The starting design was a helical minibinder that laid its first two helices across a largely helical face of a flavodoxin-like domain-containing protein from a Spirochaetota bacterium.

Target sequence: MSNVLIVYHTFTGKTEKMAKSVAEGVRSVQGAEVTLKKAAETDPEEFVQADAVAFGAPNTFGGMAGVLQEFFERAWAVHEKTSGKPAVAFTCEMPDETGALKEIEKFFSFYGLQAASEGIAAPGDAGEKELAECKKLGQRLGEASKK

Starting design: MSEEEERERKKNEIGRLLVRMGAYIARISGDDEDFKEFLEYVMESKEDLDDFIEALKKGKEFAEKLIKRYEKEYGSNEDVESFKEFLKKVAEVL

Computed backbone of the complex, before any changes:
């Protein structure tokens, strides 16, 4: 039984809606379990315990929201224990051209994470199409968590 | 607090500063090569406090070069000024 951790921040629930769709995708994978946690409430040890991780945050003028960045700063304490884990990212609020998704994915390198799939950026509030892609993202991550 | 606990706290403080420095670099760099070069300093093997201090020192020097290059080409903005202020705090740790 693998454990997938979804770490996310949300201002108005838009990112949370995407996170729930990613979680739905993970749950559809036999042998994978999922935990959703807000970044501010997540202890870095939970990151160590997870077999795979997803990171989600609103796009704040081309960057990840500061709450998620702060989680990465706290997670430095455990960065030597996170290598090799599959990871994905997702964002909303602004188009991907503004760079927030790429910023999150660059941070995978600090923790030795392996991108399991291309991330998802919703240019605003995620519609049916983006939520379906989030479910597929979760399925890929759940499959990757089992190795 | 023991001396060993103090050293571990300082290592963690420096690590958090290196991650934050990376965020600033990601925002002002024009391509991925600057971030990749910075990451090499961060990911060098480190065990004792002196290794962490050296990494922070190298990172700060790299960031200062990046800021000078950025300002020469584009002038300053809020991100650059915030980065400079952050580097002053880094200097206090060194």

On helix 1 of the binder, Val19 sat against the target's Phe72, Glu73, Trp76, Phe107 and Phe110, and Ala23 lay beside Gln69 and Phe107. From helix 2, Phe35, Leu39 and Val42 gathered around the target's Phe110. Salt bridges bordered this greasy centre, joining binder Arg20, Arg27 and Asp32 to target Glu73, Glu103 and Lys106, respectively. All structures and outcomes here were computed, and experiments might tell a different story.

The first variant, Gly22Val, ranked worse than the start. Gly22, on helix 1, had just grazed the target's Phe107 and Phe110, and with valine there the model could not place the binder reliably. A branched side chain probably lacked room so near those rings.

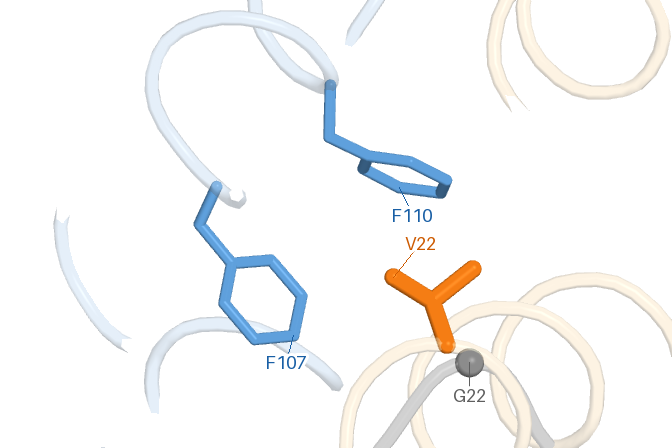
Gly22Val beside target Phe107 and Phe110, with the old side chain in gray, the new one in orange and target residues in blue. These views use one predicted model apiece and draw its polar contacts as dashes; only those that persist from model to model count as bonds in the text.

Glu47Asp left the ranking about where it was. Binder Glu47, in a loop, had made no lasting contact with the target, whereas the aspartate rested against the target's Glu80. Any benefit from that touch may have been offset by pairing like charges. The start remained the working design.

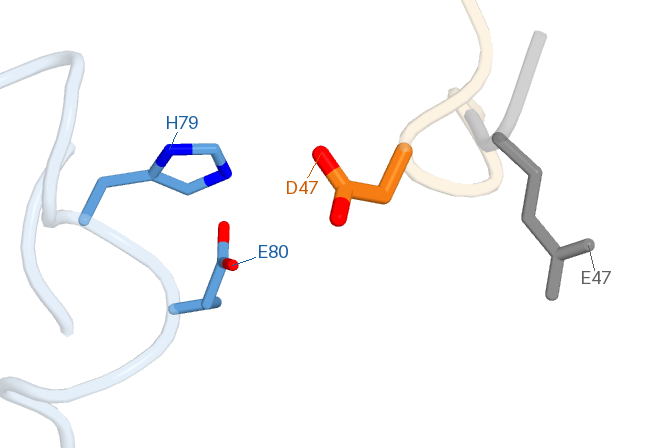
Glu47Asp with target His79 and Glu80.

With Phe35Glu, the binder was predicted to bind far worse. The ring on helix 2 had lain against the target's Lys106 and Phe110, and the variant had no dependable docking position. Although a glutamate might pair with the lysine, it would be costly to bury against a phenylalanine, which suggests that the site needed a hydrophobic group.

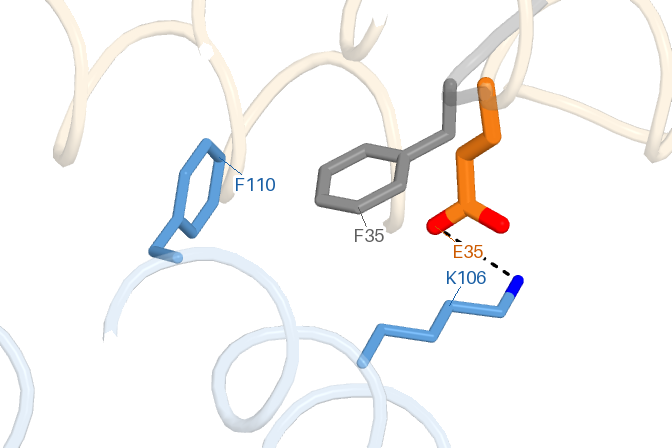
Phe35Glu with target Lys106 and Phe110.

Leu18His/Val19Asn/Arg27Ile was far less likely to bind, by the model. No convincing complex emerged after these helix 1 mutations removed Leu18's light touch on target Phe110, Val19's seat among the aromatic rings and Arg27's salt bridge to Glu103. A polar asparagine in the hydrophobic centre was an obvious suspect, but the three effects could not be separated.

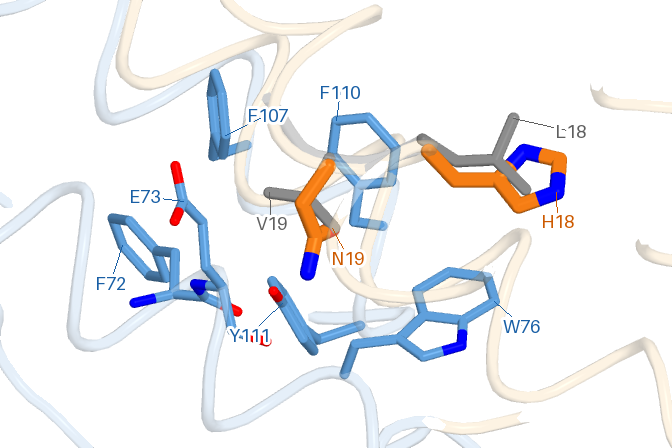
Val19Asn and Leu18His, laid onto the earlier design's pose, with target Phe72, Glu73, Trp76, Phe107, Phe110 and Tyr111.

Arg7Lys/Ala26Asn/Glu44Lys ranked far better and became the working design. Binder Ala26 had only brushed the target's Lys106, but the asparagine hydrogen-bonded to both Glu103 and Lys106, and Phe35 gained contact with target Phe107. An amide can donate and accept hydrogen bonds, so it suits a spot between opposite charges. Positions 7 and 44 had no stable target contact before or after, yet they changed at the same time, so the gain belonged to the set.

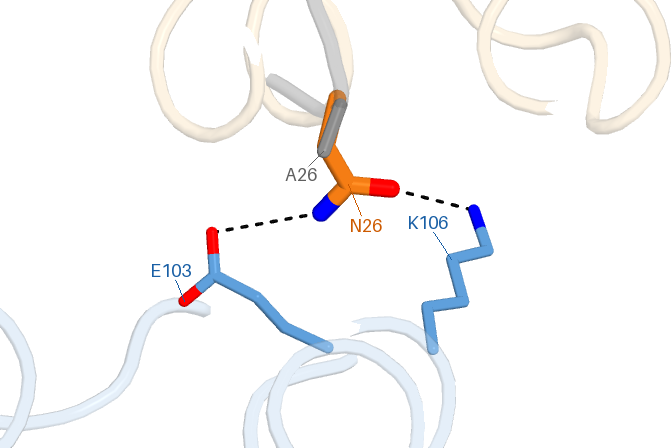
Ala26Asn with target Glu103 and Lys106.

The model predicted worse binding for Ala23Gly/Asn26Gln/Lys46Leu. The longer glutamine still lay against the target's Glu103 and Lys106 but lost the hydrogen bonds. Gly23 kept the alanine's faint contacts, though glycine tends to loosen a helix, and Leu46 gave up the lysine's glancing contact with target Glu80. Any of these could have contributed.

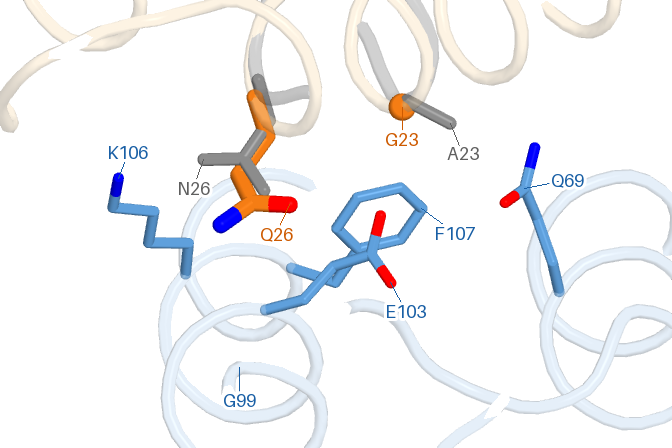
Asn26Gln and Ala23Gly with target Gln69, Gly99, Glu103, Lys106 and Phe107.

Arg16Ile/Asn26Asp/Asp32Ser ranked far below the working design. Asp26 formed a salt bridge to the target's Lys106, but also brought negative charge close to Glu103. Ser32, on helix 2, could not keep the aspartate's bridges to Lys102 and Lys106, and Ile16, on helix 1, touched Glu73 but no longer Arg74. New contacts with the target's Trp76 and His79 apparently did not make up for the disrupted polar rim.

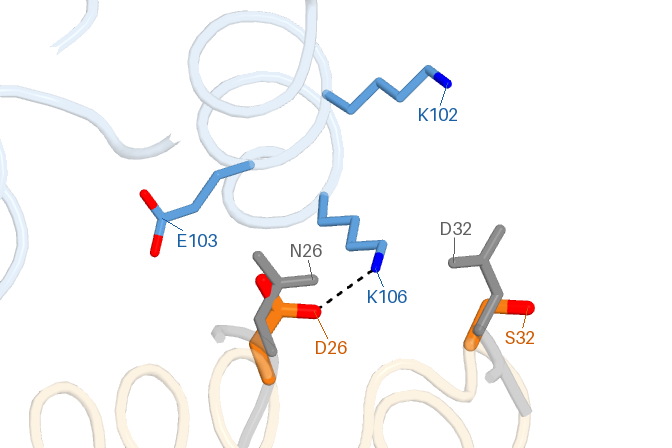
Asn26Asp and Asp32Ser with target Lys102, Glu103 and Lys106.

For Ala23Phe/Lys58Ile/Ser76Gly, predicted binding was essentially unchanged, and the working design stayed. The binder's positions 58 and 76 lay away from the interface. Phe23 turned the alanine's slight contacts into a broad one with the target's Met64, Gln69, Phe72, Glu103 and Phe107. Meanwhile binder Leu39 gained contact with target Ser109, and Phe38 lost Phe110. There was evidently room for a ring, but filling it brought no net gain in this combination.

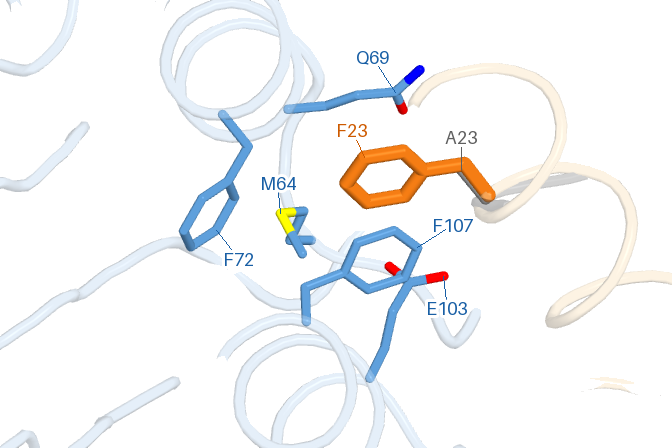
Ala23Phe with target Met64, Gln69, Phe72, Glu103 and Phe107.

Val19Ile also ranked level with the working design and was not kept. Isoleucine met the same target residues as valine, and binder Leu39 again reached Ser109. The central site seemed to accept either branched hydrophobic side chain.

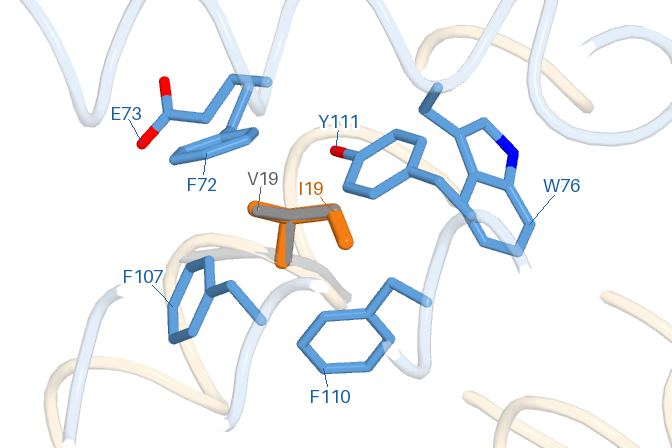
Val19Ile with target Phe72, Glu73, Trp76, Phe107, Phe110 and Tyr111.

Val42Trp made binding far less likely, by the model. On helix 2, valine had only skimmed the target's Trp76, while tryptophan pressed against both Trp76 and Phe110. However, binder Val19 and Met43 lost their contacts with Phe110, and Asn12 lost its contact with target Ala77. The bulky ring probably made its own contacts by displacing its neighbours.

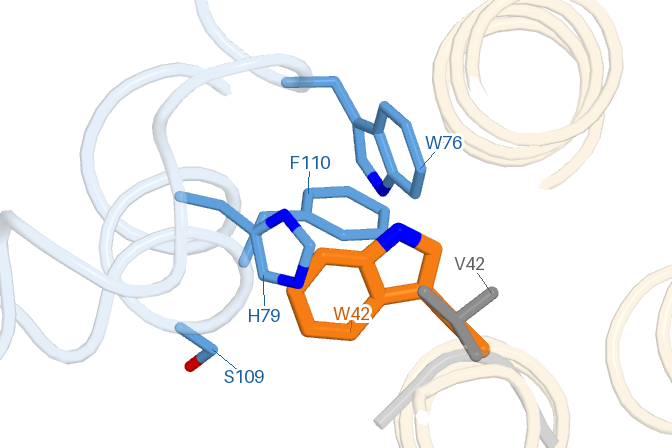
Val42Trp with target Trp76, His79, Ser109 and Phe110.

Asn12Asp/Val19Ile/Asn26Ala was predicted to bind about as well as the working design, which was retained. Ile19 held the central contacts, Asp12 only grazed the target's Trp76 and Ala77, and Ala26 lost the hydrogen bonds to Glu103 and Lys106. Elsewhere, binder Lys46 gained a hydrogen bond to target His79 and Leu39 met Ser109, while Asp32 lost Lys102 and Met43 lost Phe110. Gains may have balanced losses, but Asn26 was not indispensable in this setting.

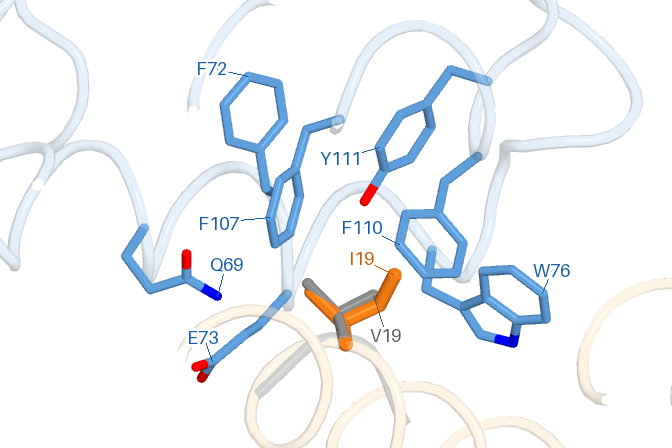
Val19Ile with target Gln69, Phe72, Glu73, Trp76, Phe107, Phe110 and Tyr111.

Arg20Asp/Arg27Gly/Met43Asp ranked far worse. The model found no trustworthy pose for it. Binder Arg20 had bridged to the target's Glu73, so an aspartate there would replace attraction with repulsion. Met43 had rested on Phe110, a poor neighbour for a charge, and glycine erased Arg27's light contacts with Gln69 and Glu103. Each was a plausible liability.

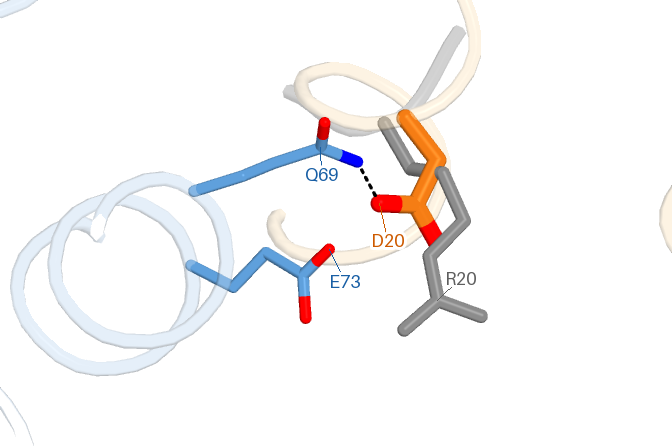
Arg20Asp with target Gln69 and Glu73.

Predicted binding fell steeply with Arg16Trp/Ala23Leu/Arg27Ser. The docking again became uncertain, leaving no new contacts to interpret. Binder Arg16 had lain along the target's Glu73 and Arg74, and Arg27 near Gln69 and Glu103. Since position 23 had already accepted phenylalanine, leucine's size alone was an unlikely cause, and losing two arginines on this acidic stretch may have mattered more.

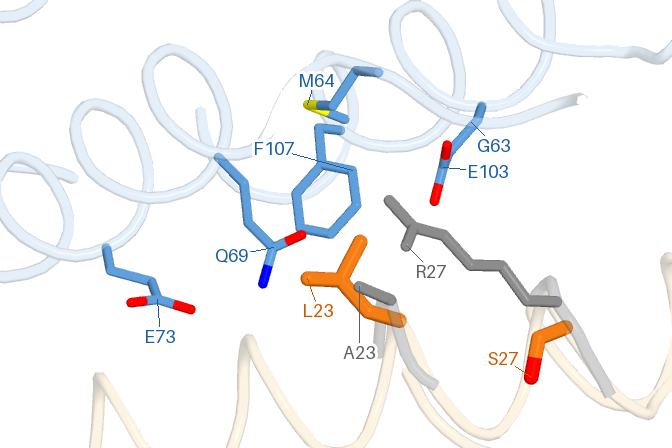
Ala23Leu and Arg27Ser with target Gly63, Met64, Gln69, Glu73, Glu103 and Phe107.

Glu47Asp, now made on top of Arg7Lys/Ala26Asn/Glu44Lys, ranked far better and became the working design. Neither form of this loop residue held a lasting target contact. Its neighbour Lys46, however, settled against the target's His79 and hydrogen-bonded to it, while Leu39 gained Ser109 and Phe38 lost Phe110. The shorter side chain may have adjusted the end of helix 2, but the same new contacts had appeared before without benefit, so they did not fully explain the result. The mutation had been neutral in the starting design, and its value seemed to depend on the background.

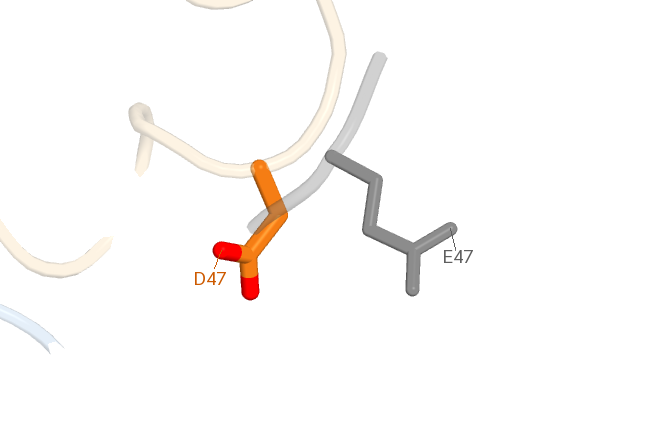
Glu47Asp, with no target residue close enough to be drawn.

By the model, Arg16Glu/Lys46Phe/Phe52Tyr was far less likely to bind. Phe46 lost the lysine's contacts with the target's Trp76 and His79, including the hydrogen bond, and merely brushed Glu80. Glu16 lay against the acidic Glu73 instead of Arg74, while Tyr52, on helix 3, kept its contact with Trp76. Binder Arg27 also lost its bonds to the Met64 backbone and Glu103. These polar losses probably outweighed the closer contacts made by Asn26 and Val42.

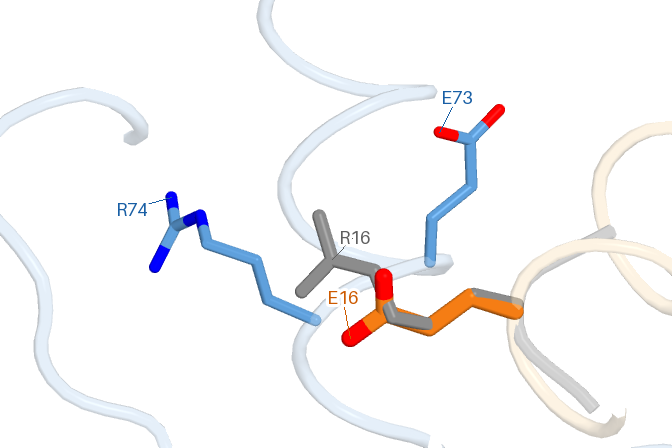
Arg16Glu with target Glu73 and Arg74.

The best design overall carried Arg7Lys/Ala26Asn/Glu44Lys/Glu47Asp. It ranked far better than the start, and its interface was predicted with confidence.

Final design: MSEEEEKERKKNEIGRLLVRMGAYINRISGDDEDFKEFLEYVMKSKDDLDDFIEALKKGKEFAEKLIKRYEKEYGSNEDVESFKEFLKKVAEVL

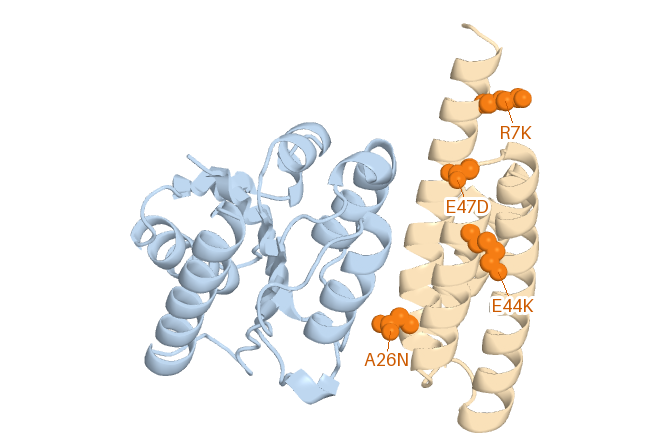
The whole final complex, with the target in pale blue, the binder in pale orange and side chains that differ from the start as orange spheres.

For this target, the predictions favor a snug hydrophobic cover over Phe72, Trp76, Phe107 and Phe110. On the binder, that means valine or isoleucine at 19 and an aromatic ring at 35, supported by Leu39, Met43 and Phe52. Position 22 is best left as glycine and 42 modest in size, whereas 23 can take alanine or phenylalanine.

Around that centre, they favor complementary polar side chains: Arg20 for the target's Glu73, Arg27 for Glu103, Gln69 and the Met64 backbone, Asp32 for Lys102 and Lys106, and Lys46 for His79. Asn26 fits between Glu103 and Lys106 without being essential, and Asp47 helped in the later background. Every variant that replaced Arg16 or Arg27 ranked far worse, though always alongside other mutations. The model's results argue against charged or polar groups facing the aromatic patch, acids beside the target's glutamates, and bulk that displaces existing contacts.